# Antibody Fv variants against a Bacteroidota nuclear transport factor 2 family protein

Target, a nuclear transport factor 2 family protein or one domain of it: MKINVPKDCDNAPKRKIIRDFIIAWFKKEWSDIENIIEDEFQFRIVGKQTVENKKDLQKYLQNGVEVTTLTIDEVLSHGKFGACNGSVELNKQTIDFAYFFSFKSAGKNTVTKISEYKIPCKN

Starting Fv: VH: QVQLQESGPGLVKPSQTLSLTCSFSGFSLNHPEVSVGWIRQPSGKGLEWLAYIYYDDEKEYNPSLKSRLTISKDTSKNQVSLKITSVTAADTAVYFCARDFYQVFDYWGQGTLVTVSS VL: DIQMTQSTSSLSASVGDRVTITCRASQRIHDFLAWYQQKPGKAVKLLIYYANRLQSGVPSRFSGSGSGTDYTLTISSLQQEDFATYFCQQSFDYPYTFGQGTKLEIK

Backbone model:
């Protein structure tokens, strides 16, 4: 998988966590994801459903398509909130995405809520 | 220039409440990425984080001490205060306040010694 | 709580030596590691943040490295003013925790 992402994240810890989470997410590396997510969390698949336990989230991740290129355009953070946008490429399709994150607190690096927005586009 | 200065009583009797004040300048506690924290160091020992507070009163305490700690702020005076109840000799330490910027203590006060003794 | 261990409590070296100080976390801390210098009678000074980023105003002979659970502070050519105690600290999760310190003594 080819990875095009911001390198320095402006010395912002929440932005570093978001970038690294999205890389691990599309690589399907559950162990790198699991310890960042609170036990009581909400993963909202916008327009579809909400996942609230790690077993179901892991299944959702593993059932996802295999991507060939990951591009993260912008990573933003403000206190306990953060977001990113970008795109992934697979075979004959591009999927544009945005992810919004709520961390436990401004001083804690674990995540309590994620909202996933995905828009399929044709190459 | 960012500066922090601790003030405290110097000497406190066992079972009393220890009150500390951090006065700071060169920044305001009005940014979501900034907090003021308290750290202590018993003589010849390591550093122990105690608490932090953000501009919106978000605060956390070291769980081992949480029942005895209260952190508060006075934004108009650029001050943060820490109270420790029911002190014992184990609370004898140098107490530091520090600015937390993006989860890093980038500026520290000089520290103030507090001795708990009869 | 995440325990931070500095295996060496005291270290002696000469001016000009390359010195390394190690720090181990009891779990992965995702590079949320800082190094501090403490000298008697002076404010604690931040040297390194996010494992390998040099704080503004800190001499370039200081560097940080490591990942996961194992982190290292290096002084490439020890100077007389580097006589101090050095602490690592994790900021990944609360409570924030410090290593017990490594006292660097210059021969």

Binder residues carry the prefix H: or L: for the heavy or light chain, and target residues have none. Numbering is sequential along each chain. All structures and outcomes here are computed, with no affinity measurements behind them.

The site combines helical residues, including P13, K16, I17, N35 and I36, with loops around N11, H78 and S105 to T110. In the starting design, CDR-L1 lies against the helices, CDR-H3 covers A12 and P13, and CDR-H1 reaches H78 and G79. CDR-H2, CDR-H3 and CDR-L3 share the S105 to T110 loop. Each mutant is made from, and compared with, the best design so far, called the working design.

## L:F32→L

L:F32→L gives a much higher predicted affinity. In CDR-L1, the phenylalanine rests against P13, I17 and N109, and leucine keeps P13 and N109. Nearby, L:Q27 and the L:R28 backbone gain hydrogen bonds to N35, and L:R28 meets D32, although hydrogen bonds to G107 and K16 are lost elsewhere. The smaller hydrophobic side chain may let the loop settle closer to the helix bearing N35. This mutant becomes the working design.

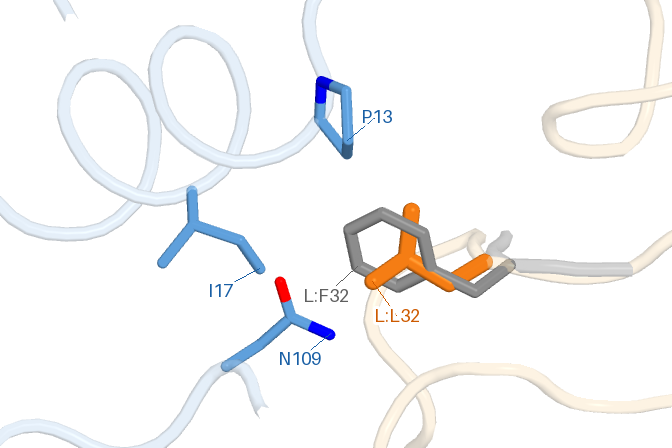
L:F32→L beside P13, I17 and N109, with the old side chain gray, the new one orange and target residues blue. The close-ups each come from a single predicted structure, whose polar contacts are dashed; a bond that most other predictions lack is treated as absent in the text.

## L:H30→Y/L:D93→N

The L:H30→Y/L:D93→N mutant is a poorer predicted binder. In CDR-L1, tyrosine still touches I36 but trades histidine's hydrogen bond with N35 for one to the D32 backbone. In CDR-L3, neutral asparagine gives up the salt bridge to K108 and only grazes T110. Either loss could matter, and neither edit is kept.

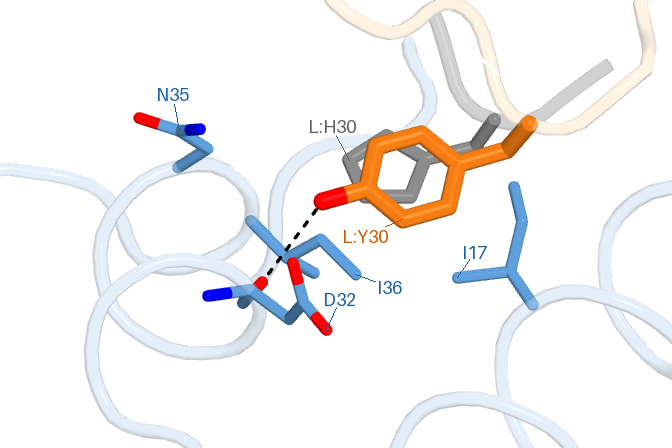
L:H30→Y with I17, D32, N35 and I36.

## L:L32→Y/L:Y50→K

L:L32→Y/L:Y50→K is predicted to destabilize the complex greatly and is set aside. In the working design, L:L32 contacts P13 and N109, while L:Y50 in CDR-L2 lies over N11 and P13 and hydrogen-bonds to the N11 backbone. The mutant cannot be placed reliably on the target, so contacts offer no explanation. Crowding by the tyrosine or repulsion between the lysine and K16 is plausible but conjectural.

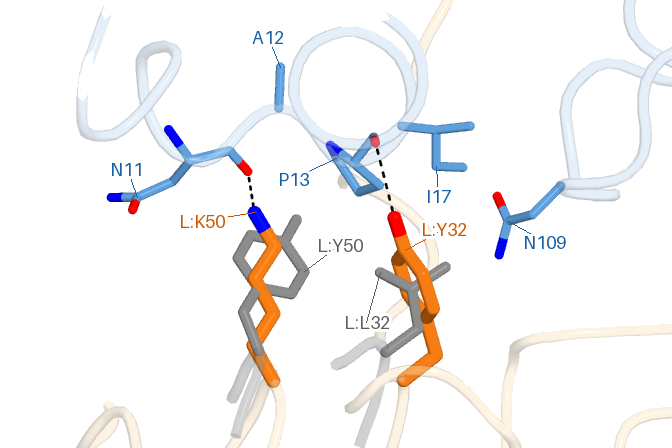
L:L32→Y/L:Y50→K with N11, A12, P13, I17 and N109.

## L:Y49→S

Predicted affinity is essentially unchanged by L:Y49→S. This framework tyrosine hydrogen-bonds to N11, whereas the short serine makes no lasting contact with the target. The bond therefore appears dispensable. The working design keeps its tyrosine.

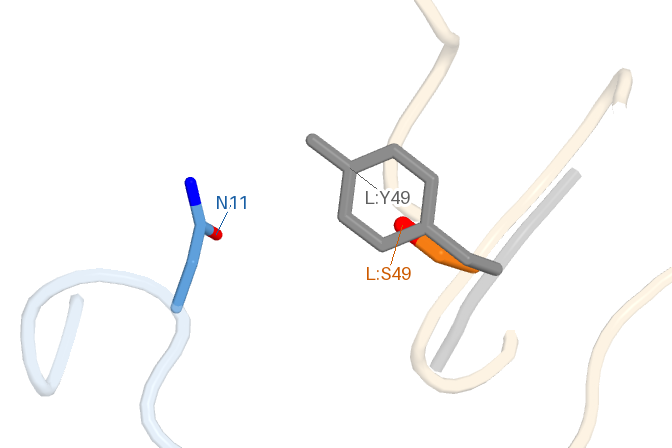
L:Y49→S with N11.

## L:D31→V

L:D31→V is expected to reduce affinity. The CDR-L1 aspartate forms a salt bridge with K16, while valine finds no steady partner. K16 instead lies against L:Y50 and close to the positive L:R53. The cost may come from putting a branched, nonpolar side chain here while leaving like charges near each other. The edit is dropped.

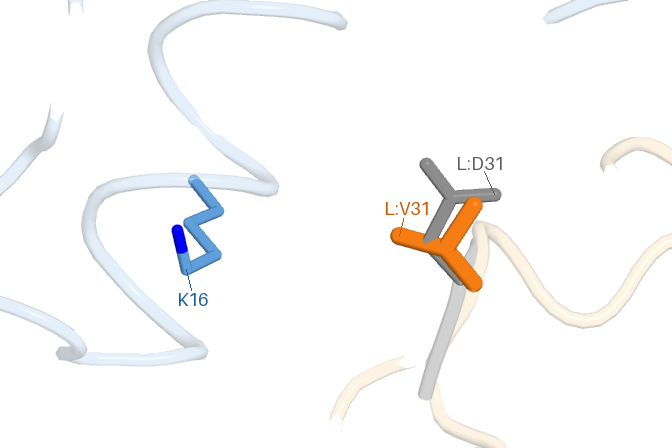
L:D31→V with K16.

## L:H30→D/L:Y50→W

With L:H30→D/L:Y50→W, predicted affinity is much lower. Aspartate loses histidine's contacts with N35 and I36 and sits near the similarly charged D20. Its neighbors also let go, L:Q27 from N35 and L:R28 from D32. Tryptophan spreads across C9, N11, A12, P13 and K16, but this wider coverage does not rescue the pair. Repulsion, added bulk or both may displace CDR-L1, and neither edit goes forward.

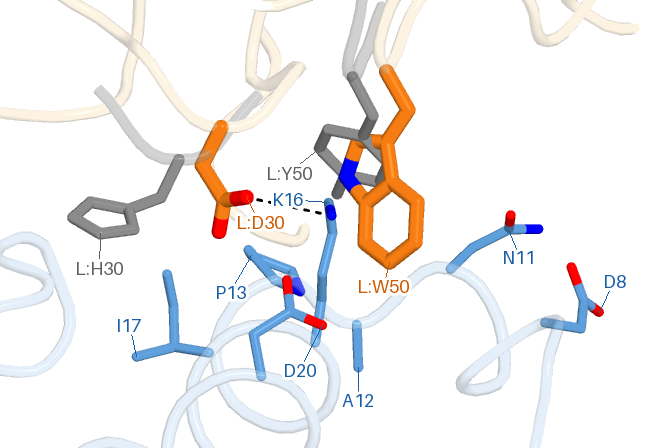
L:H30→D/L:Y50→W with target residues including N11, P13, K16 and D20.

## H:Y54→H

H:Y54→H yields a comparable predicted binder. Both tyrosine and histidine lean on A106 from CDR-H2, suggesting that a smaller ring covers this small nonpolar side chain adequately. The working design stays as it is.

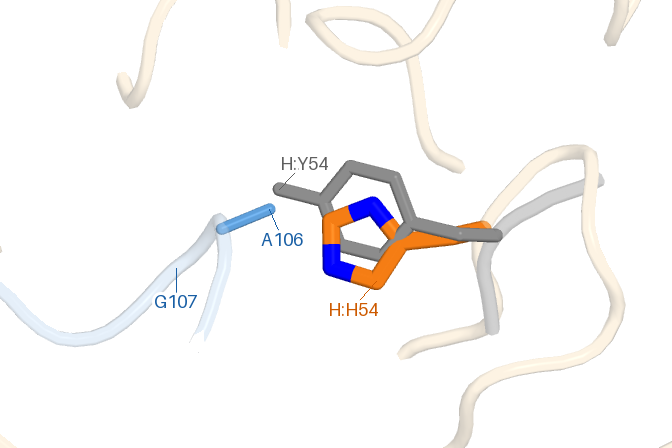
H:Y54→H with A106 and G107.

## L:H30→N

On its own, L:H30→N is predicted to destabilize the complex. Histidine hydrogen-bonds to N35 and sits against I36, whereas asparagine only brushes K16 and I36. Neighboring contacts with D32, K16 and N35 fall away too. Polarity alone seems insufficient here, and the ring's reach and shape probably help seat the light chain. Histidine stays.

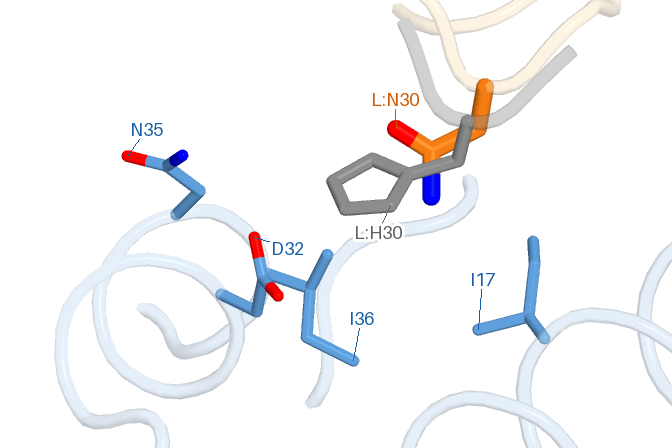
L:H30→N with I17, D32, N35 and I36.

## L:Y94→T

The L:Y94→T mutant is a far better predicted binder. The CDR-L3 tyrosine lies against G107 and K108, while threonine both touches K108 and hydrogen-bonds to it. H:Y52 also gains hydrogen bonds to S105 and the G107 backbone, although L:D93 loses some contact with K108. Removing the large ring plausibly lets the heavy chain approach this target loop, while the short hydroxyl side chain suits the lysine. This mutant is the new working design.

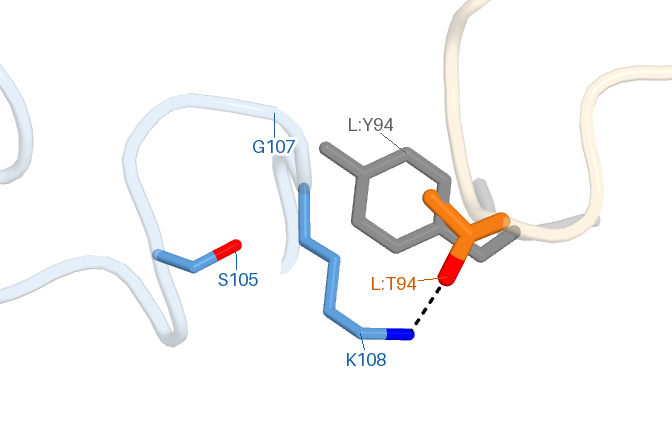
L:Y94→T with S105, G107 and K108.

## H:Q103→N/L:D31→G

Together, H:Q103→N/L:D31→G are expected to enhance affinity. In CDR-H3, the shorter amide keeps its contact with P13 and hydrogen bond to N109, and bonds to the backbone of A106 instead of G107. Glycine gives up the K16 salt bridge and scarcely meets that residue. Elsewhere, L:Y50 reaches A12, H:Y52 and H:E58 lose hydrogen bonds to the target backbone, and L:D93 comes near the like charge of E38.

These mixed changes do not clearly explain the gain, and neither edit can be credited alone. The K16 salt bridge is evidently not essential in this setting, so the valine's shape may have contributed to its earlier result. Both edits enter the working design.

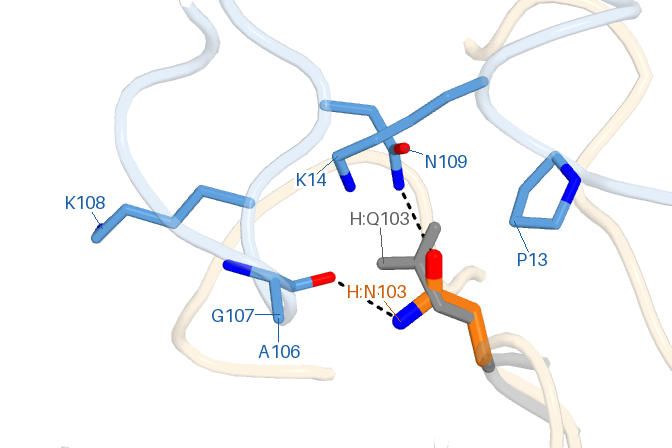
H:Q103→N with target residues including P13, A106, G107 and N109.

## H:Y102→F

H:Y102→F leaves predicted affinity about where it is. Either ring covers A12 and P13 from CDR-H3, so this nonpolar patch seems to have little use for the tyrosine hydroxyl. The edit is not carried forward.

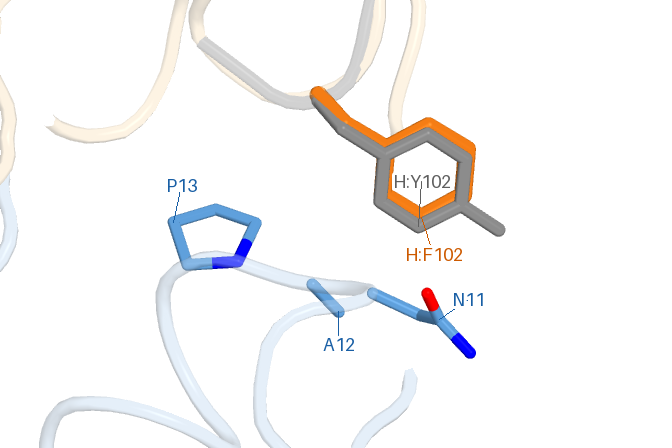
H:Y102→F with N11, A12 and P13.

## L:R28→K

L:R28→K is predicted to leave the complex about as stable as before. Lysine preserves this CDR-L1 position's salt bridge with D32 and its backbone hydrogen bond to N35. An added bond to the S31 backbone brings no evident benefit, and arginine stays.

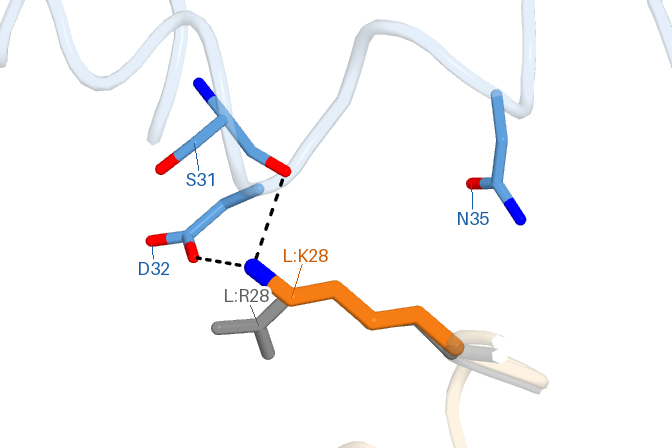
L:R28→K with S31, D32 and N35.

## L:R28→I

No appreciable change in affinity is expected from L:R28→I. Isoleucine cannot form the salt bridge, but it still touches D32 and its backbone still bonds to N35. L:Y50 loses contact with D10, A12 and P13 without apparent cost. Position L:28 probably contributes more through its backbone and general contact than through charge. The working design is unchanged.

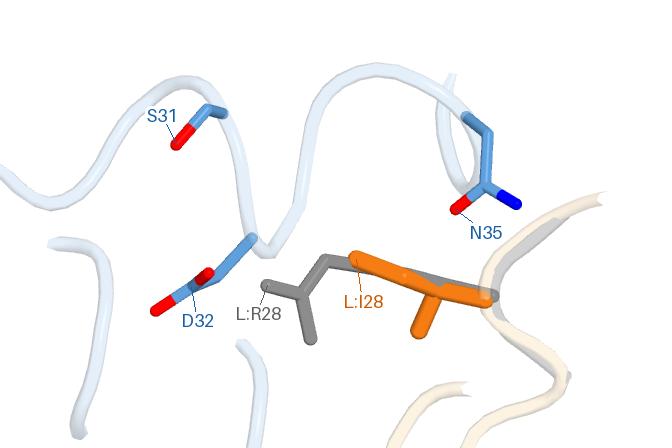
L:R28→I with S31, D32 and N35.

## H:Y54→E

Predicted affinity is lower with H:Y54→E. Tyrosine covers A106 and G107, which glutamate hardly reaches, and nearby H:E58 loses its hydrogen bond to S105. Given that histidine is tolerated, this uncharged patch appears to prefer a flat ring to a flexible carboxylate. Tyrosine is retained.

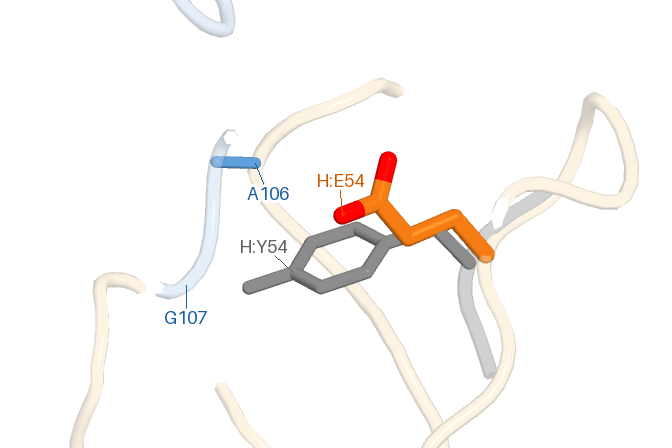
H:Y54→E with A106 and G107.

## H:E60→F/L:R28→K

H:E60→F/L:R28→K makes a poorer predicted binder. The CDR-H2 glutamate lies against K108. Phenylalanine keeps that contact and extends to S105, but H:Y52 and H:E58 both lose their hydrogen bonds to S105. The lysine makes the same contacts as in its neutral single mutant, so phenylalanine is the likely cause, perhaps by intruding on the polar network around S105. Neither edit is kept.

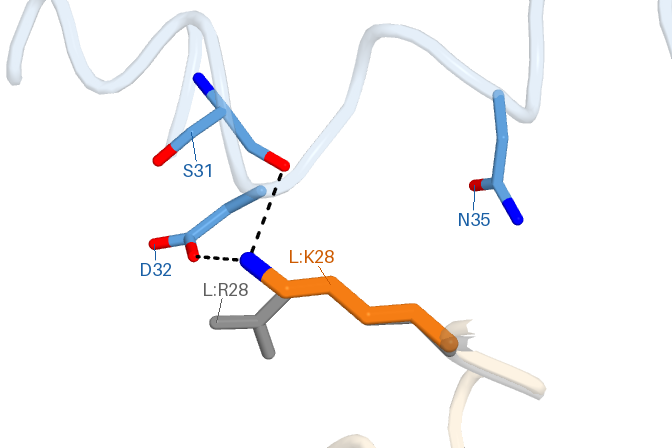
L:R28→K, from the paired mutant, with S31, D32 and N35.

## L:F32→L/L:Y94→T/H:Q103→N/L:D31→G

The best design of the series carries these edits. It is a far better predicted binder than the start, and its interface is modelled with confidence.

Final Fv: VH: QVQLQESGPGLVKPSQTLSLTCSFSGFSLNHPEVSVGWIRQPSGKGLEWLAYIYYDDEKEYNPSLKSRLTISKDTSKNQVSLKITSVTAADTAVYFCARDFYNVFDYWGQGTLVTVSS VL: DIQMTQSTSSLSASVGDRVTITCRASQRIHGLLAWYQQKPGKAVKLLIYYANRLQSGVPSRFSGSGSGTDYTLTISSLQQEDFATYFCQQSFDTPYTFGQGTKLEIK

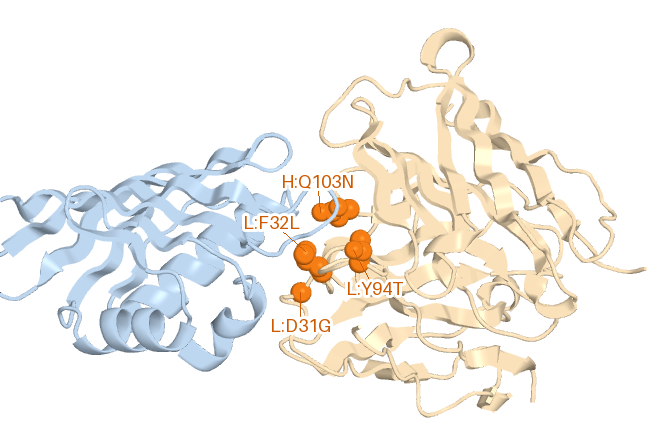
The whole final complex, with the target pale blue, the binder pale orange and side chains that differ from the start as orange spheres.

## What this target wants from a binder

On the helical surface, the predictions favor a medium-sized hydrophobic residue, leucine, at L:32 against P13, I17 and the adjacent N109. They also favor histidine at L:30, where it joins a hydrogen bond to N35 with contact on I36. Every mutant replacing that histidine has lower predicted affinity, though only asparagine is tested alone.

Along the S105 to T110 loop, the predictions favor short polar side chains: threonine at L:94 for K108, and asparagine at H:103, tested only alongside glycine at L:31. In the final model, H:Y52 and H:E58 hydrogen-bond to S105, L:Y96 to the G107 backbone, and the L:S91 and L:F92 backbones to N109, while L:D93 pairs with K108. None of those supporting positions is varied alone.

Rings suit the small nonpolar patches, with tyrosine or histidine at H:54 and tyrosine or phenylalanine at H:102. L:28 and L:49 tolerate the substitutions tried. The predictions disfavor glutamate at H:54, valine at L:31 and probably phenylalanine at H:60. Tyrosine at L:32, aspartate at L:30 and lysine or tryptophan at L:50 also warrant caution, although their large predicted losses come only from paired edits.